# Side-chain replacements in a minibinder against signal peptidase I

A tryptophan in a loop of signal peptidase I from Actinomycetes is the most distinctive residue of the site addressed here by an 82-residue helical minibinder. All structures and binding effects are model predictions, and experiments might show otherwise.

Target sequence: MKRRVWLVPAGGVLAAALSLWWVRRSYLVATVDGPSMQPALRPGDRLLVRRTGRVRAGQIVVVKITDPPAQDGLPPEVEPGREGEVPEKPDHPGWRLLVKRAVAVPGDPVPRQDFPALRDVPDRVVPRGALVVRGDNSASSWDSRDFGFVRGDELVGVMVRRMPAR

Starting binder sequence: SDYSIEELIELIVKYANNEKYRKLAGEYLKELFEKMKEKFKDNKDIQERVERFEKIFKKSGSEGYFLLLQMSKVALKIVESN

Computed backbone of the complex, before any changes:
């Protein structure tokens, strides 16, 4: 006597689950929180962002910038806990998401003329793992003019669709 | 205030990470901008950079803590390079 075994529904459910996991891993939605990308993006706009390390010049990117360490070339540190003036835990996550335009990508010439923070870097071209970014609203944007290169591990992704606020 | 640029930077960094003192750190940052504009009054490029910093900080909202640290770091680099 032969037993017929139907394997069909399990394969379909697994494929659907893997596809949903892939989509959720590959994309995120970011909300624009400041004026730095006006007029192209406005505060409240939602951006569909593809998680990728591959960026072309001219694309809008989401980057994650971490707070500088207190000791990174600033005045002598206050000893922890001695005076009770320096908190042991910050009340924030220690990083910020920024939405900017990619101006230069690896292999492009370093744009020194308009980027004071890059004026004296030794690199002739943007090195692998680095990015130069700028807000479209130049007067109201904190970007690579101020902090120089964005590293590739700070890149969250590239905007693929803008969804304007109502 | 009689604080030097370097002393203002030290105070900002000291107080920025504490919500209780964050407004005080913000006032020190405003004083820092004024002292930089006076120190570099004949340098149009630095004047424009500091005026942009002021505009960004004024509109910072929830970004204020991040900007206190970032602007202090860049201000120190400007002073050290000039």
């Amino acid at each position: 006597m032969k037993r017929r075994v139907w394997l069909v529904p399990a394969g379909g459910v697994l494929a659907a689950a893997l596809s949903l996991w892939w989509v959720r891993r590959s994309y995120l939605v970011a909300t624009v929180d400041g004026p730095s990308m006006q007029p192209a993006l406005r505060p409240g706009d939602r951006l569909l962002v593809r998680r990728t390390g591959r960026v072309r010049a001219g694309q809008i990117v989401v980057v994650k910038i971490t707070d500088p360490p207190a000791q990174d070339g600033l005045p002598p540190e206050v000893e922890p806990g001695r005076e009770g003036e320096v908190p042991e835990k910050p009340d924030h996550p220690g990083w910020r998401l920024l939405v900017k335009r990619a101006v230069a990508v690896p292999g492009d010439p370093v744009p020194r003329q308009d980027f004071p923070a890059l004026r004296d870097v030794p690199d002739r071209v943007v090195p692998r793992g680095a990015l130069v970014v700028r807000g479209d609203n130049s007067a109201s944007s904190w970007d690579s003019r101020d902090f120089g290169f964005v590293r590739g591990d700070e890149l969250v992704g590239v905007m693929v669709r803008r969804m304007p606020a109502r | 205030s009689d604080y030097s640029i370097e002393e203002l930077i030290e105070l900002i960094v000291k107080y920025a990470n504490n919500e209780k003192y964050r407004k005080l750190a913000g006032e020190y940052l405003k004083e820092l901008f004024e002292k930089m504009k006076e120190k570099f009054k004949d340098n149009k490029d630095i004047q424009e950079r500091v005026e942009r910093f002021e505009k960004i900080f004024k509109k910072s909202g929830s970004e204020g803590y991040f900007l206190l640290l970032q602007m202090s770091k860049v201000a120190l680099k400007i002073v050290e390079s000039n």

That tryptophan, W142, is surrounded by F53 and I56 from binder helix 3 and by F66, L67, Q70, M71 and V74 from helix 4. The rest of the site consists mostly of loops, with both charged and nonpolar side chains.

## 1. Q70M

Q70M, in binder helix 4, is predicted to bind far worse than the starting design. The glutamine rests against target W142, whereas the methionine variant cannot be placed reliably on the target. The two side chains are similar in size, which suggests that the polar amide matters here.

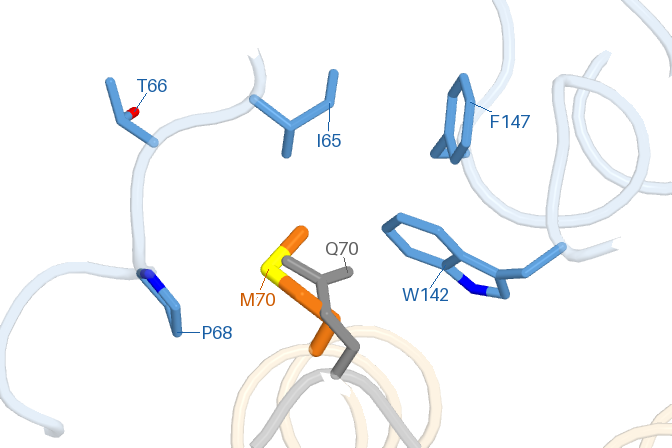
Q70M, with the old side chain gray, the new one orange and target I65, T66, P68, W142 and F147 blue. Only one of the repeated predictions is pictured each time, with dashes for its possible hydrogen bonds; the discussion ignores those that don't recur across predictions.

## 2. E19P

With E19P, in the loop after binder helix 1, predicted binding is better. The glutamate holds a negative charge close to target D91, while proline packs against that residue. Relief of repulsion is a likely reason, perhaps helped by a stiffer loop. E19P is carried forward.

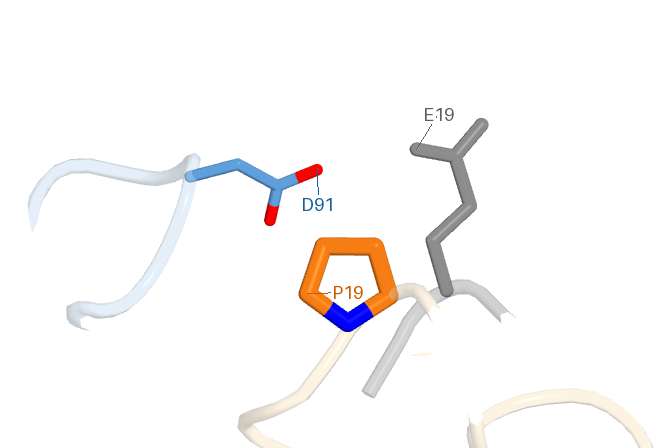
E19P beside target D91.

## 3. K20Y

The neighbouring loop replacement K20Y is predicted to bind much worse than the best design so far. The lysine lies against target E85 and forms a salt bridge with it. Tyrosine cannot supply that charge pairing, which may explain why the variant has no dependable binding arrangement.

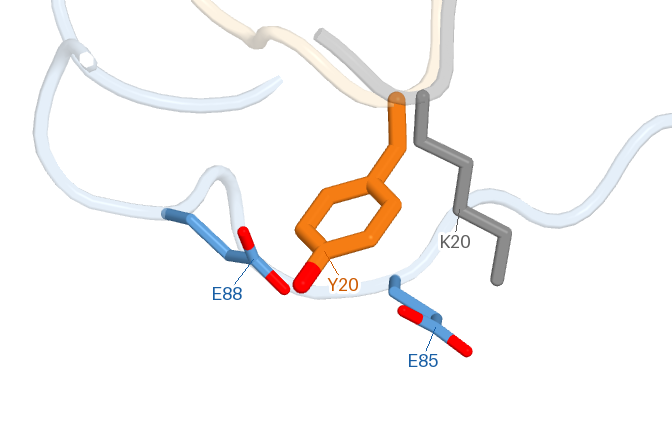
K20Y laid onto the earlier design's pose, with target E85 and E88.

## 4. R52I

Predicted binding is far worse with R52I, in binder helix 3. The arginine touches target A139 and R145, hydrogen-bonds to the S141 backbone and forms a salt bridge with D146. With isoleucine, the binder's placement becomes uncertain. Those polar bonds apparently outweigh any repulsion from target R145.

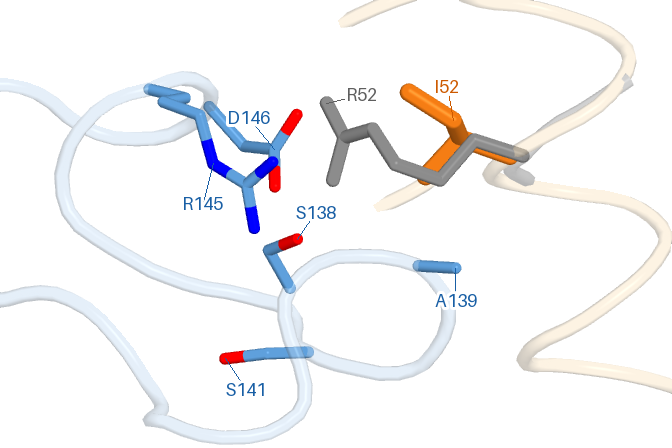
R52I superimposed on the earlier pose, with target S138, A139, S141, R145 and D146.

## 5. K14S

K14S, in binder helix 1, leaves predicted binding about the same. In the best design so far, the lysine has no persistent target contact. Serine hydrogen-bonds to target Q71, and binder Y21 gains contact with target E85, but these additions bring no evident benefit. The lysine stays.

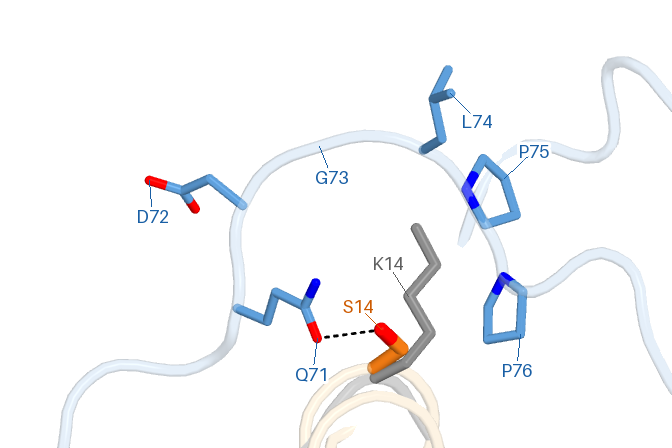
K14S alongside the target stretch from Q71 to P76.

## 6. I56Q

The helix 3 variant I56Q is predicted to bind far worse. Isoleucine fits against target S140, S141 and W142, and with glutamine no well-defined complex emerges. A flexible, polar side chain is probably a poor substitute for compact hydrocarbon beside the tryptophan ring.

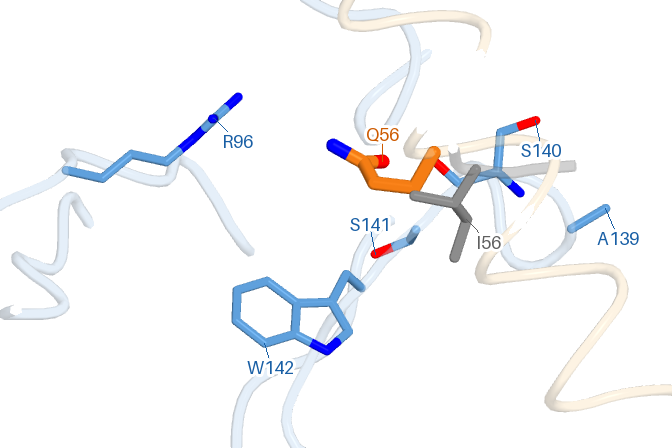
I56Q with target R96 and A139 through W142.

## 7. K73A

K73A, in binder helix 4, is predicted to bind better and is kept alongside E19P. Both lysine and alanine touch target P68, so the contacts alone do not explain the gain. A methyl group may provide enough packing without the cost of confining a long, charged side chain.

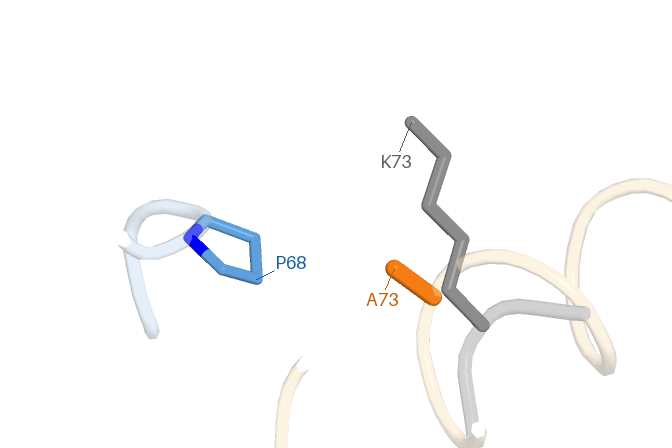
K73A next to target P68.

## 8. K59E

Introducing K59E in binder helix 3 gives better predicted binding. The lysine only grazes target A139 and S140, whereas glutamate hydrogen-bonds to S140, plausibly because its carboxylate is a good acceptor. Elsewhere, binder E10 meets target L74, and binder N18 touches target P87 and bonds to the E85 backbone, which may also contribute. K59E joins the best design so far.

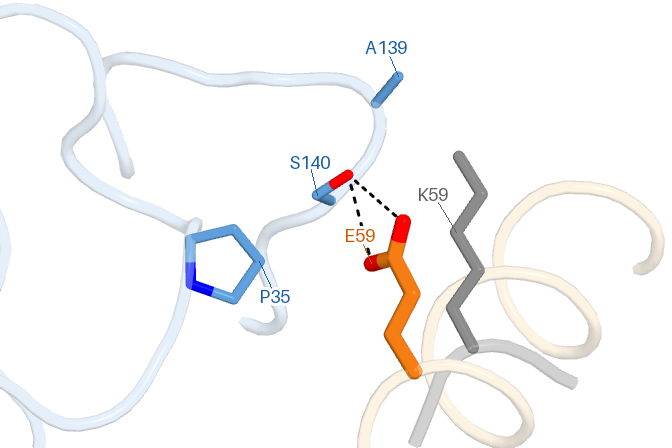
K59E with target P35, A139 and S140.

## 9. A73L

A73L is predicted to bind far worse. Leucine still touches target P68, and binder F66 gains contact with target W142. However, binder E10 leaves target L74, and binder N17 and N18 lose their hydrogen bonds to target H92 and the E85 backbone, respectively. The branched bulk on helix 4 may shift how the whole binder sits.

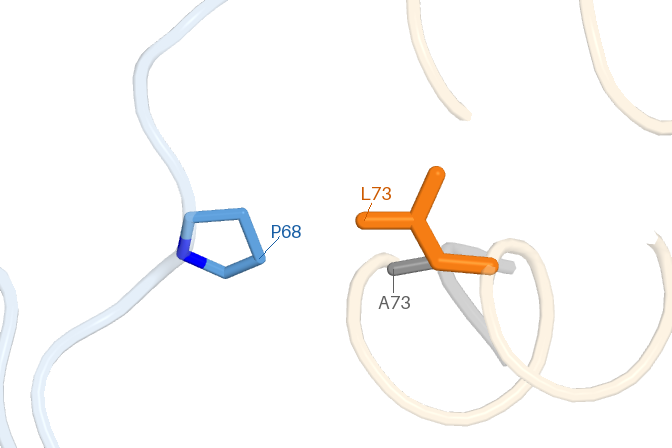
A73L beside target P68.

## 10. K55H

With K55H, in helix 3, the binder is predicted to bind worse. Histidine preserves the lysine's packing against target A139 and its hydrogen bond to S140, so the local contacts offer no explanation. Farther away, binder F66 meets target W142, while binder E10 and N18 lose their respective links to target L74 and the E85 backbone.

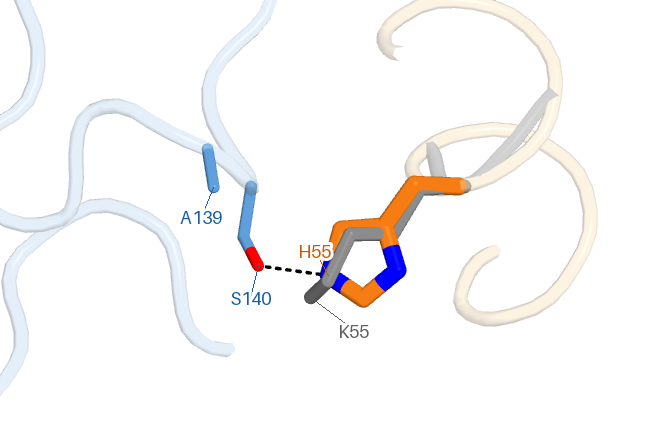
K55H with target A139 and S140.

## 11. E7K

The charge reversal E7K, in binder helix 1, makes little difference to predicted binding and is not retained. Neither side chain contacts the target consistently, which probably explains why either charge is tolerated.

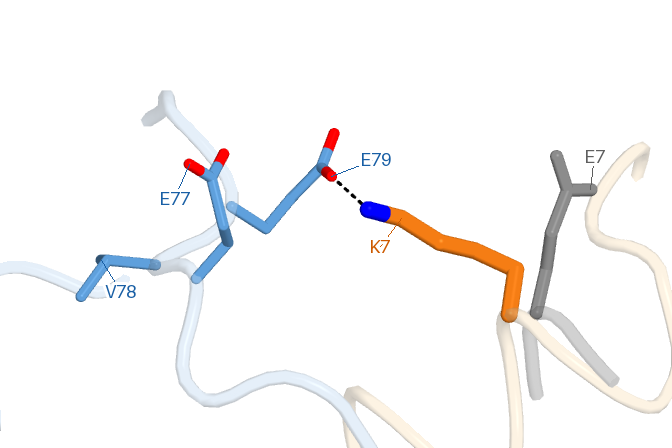
E7K with target E77, V78 and E79.

## 12. A73G

Predicted binding becomes far worse with A73G. The alanine methyl that meets target P68 is gone, and the variant lacks a reliable position on the target. Glycine may also loosen helix 4. Taken with lysine and leucine, this suggests that the position needs a side chain but prefers a small one.

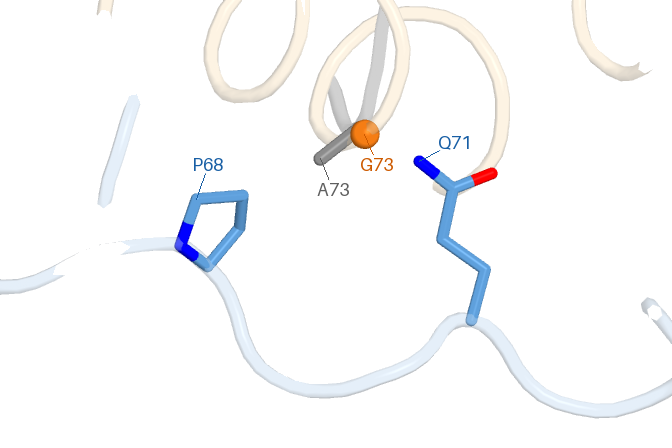
A73G with target P68 and Q71.

## 13. R49L

R49L, in binder helix 3, is predicted to bind much worse. The arginine lies against target P116, and the leucine variant yields no convincing complex. Although leucine could in principle pack against proline, it seems not to replace the arginine's reach or charge.

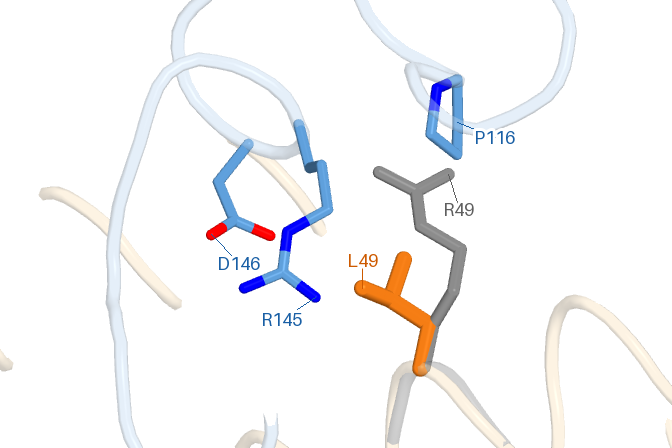
R49L overlaid on the earlier pose, with target P116, R145 and D146.

## 14. R49V

R49V is also predicted to bind far worse. Valine is shorter still than the arginine that reaches target P116, and the binder's placement is again uncertain. Both nonpolar replacements remove length and charge together, so they do not reveal which matters more. R49 stays.

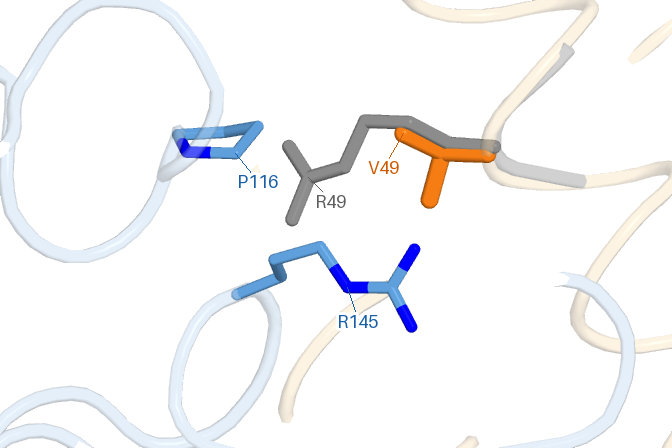
R49V laid onto the earlier pose, with target P116 and R145.

## 15. I56M

For I56M, predicted binding is far worse. Methionine touches target S140, S141 and W142 just as isoleucine does, while binder F66 gains target W142 and binder E10 loses target L74. These shifts hardly explain so large a drop. Since glutamine also fares badly, the branched shape of isoleucine may count for more than nonpolar character alone.

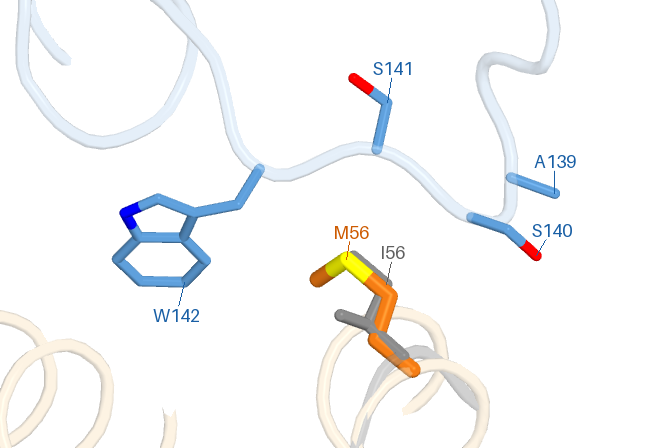
I56M with target A139, S140, S141 and W142.

## 16. G64D

G64D, in the loop before binder helix 4, is predicted to bind better. Glycine has no lasting target contact, whereas aspartate forms a salt bridge with target R96, which binder E63 gives up. Position 64 may present the negative charge more favorably. Binder Y21 also gains contact with target R82, while binder N18 loses target P87 and the E85 backbone. G64D is carried forward.

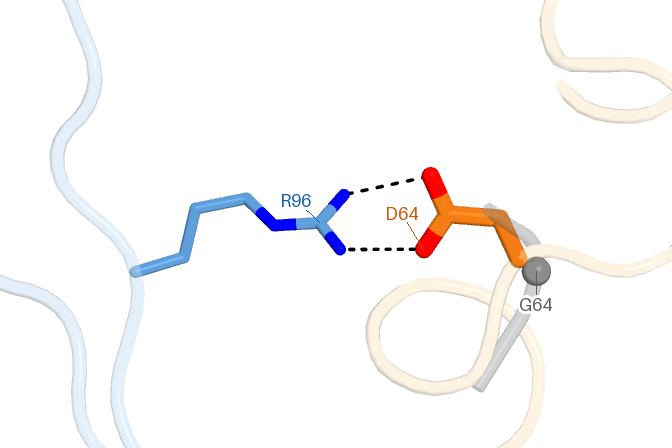
G64D beside target R96.

## 17. E10A

Predicted binding is essentially unchanged by E10A, in binder helix 1. Glutamate packs against target L74, while alanine merely brushes L74 and P75. Binder Y3, E7 and I9 pick up target V78, P75 and L74, respectively, and binder Y65 loses its hydrogen bond to target H92. The gains and losses may cancel, and E10 stays.

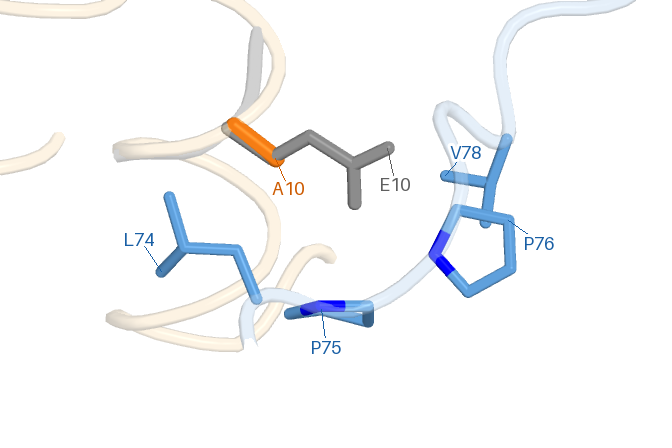
E10A with target L74, P75, P76 and V78.

## 18. Y15D

The helix 1 variant Y15D is predicted to bind about as well as the best design so far and is not kept. Tyrosine has no regular target partner, while aspartate forms a salt bridge with target R82. Binder V13 and A73 gain target L74, and binder L76 meets target G73. Loss of the hydrogen bond between binder Y65 and target H92 may offset these additions.

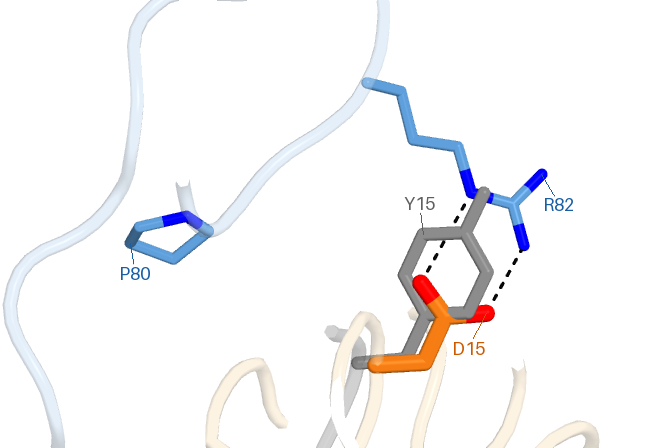
Y15D with target P80 and R82.

## The final design and what the target wants

The best design overall is E19P + K59E + G64D + K73A. It is predicted to bind far better than the starting design, with a confidently modelled interface.

Final binder sequence: SDYSIEELIELIVKYANNPKYRKLAGEYLKELFEKMKEKFKDNKDIQERVERFEKIFKESGSEDYFLLLQMSAVALKIVESN

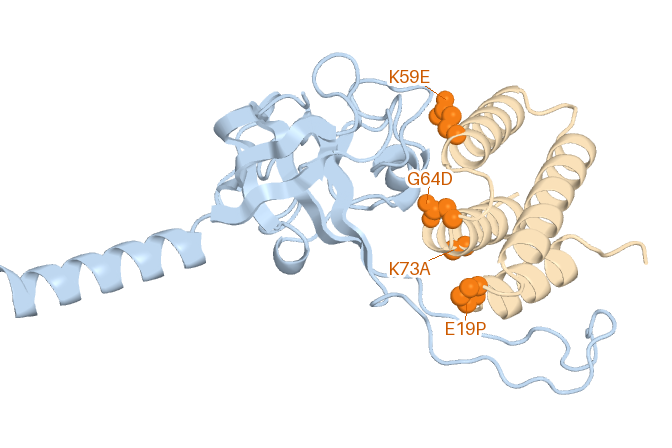
The final complex, with the target pale blue, the binder pale orange and side chains that differ from the start as orange spheres.

The predictions favor a largely nonpolar enclosure for target W142, formed by binder F53, I56, L67, M71 and V74. Isoleucine is preferred to glutamine or methionine at position 56. Binder Q70 adds a polar amide, which in the final design hydrogen-bonds to target W142 and the T66 backbone. Against target P68, the small methyl of binder A73 fares best.

Around this core, the predictions favor long basic side chains on the binder: R49 against target P116, R52 paired with target D146, K55 beside target S140 and K20 near target E85. They also favor E59 as a hydrogen-bond partner for target S140, D64 opposite target R96, and an uncharged proline at position 19 beside target D91.

They argue against exchanging these arginines for shorter nonpolar residues, removing the amide at position 70, or placing leucine or glycine at position 73. The replacements tried in helix 1, at positions 7, 10, 14 and 15, change predicted binding little, even when they add a hydrogen bond or salt bridge.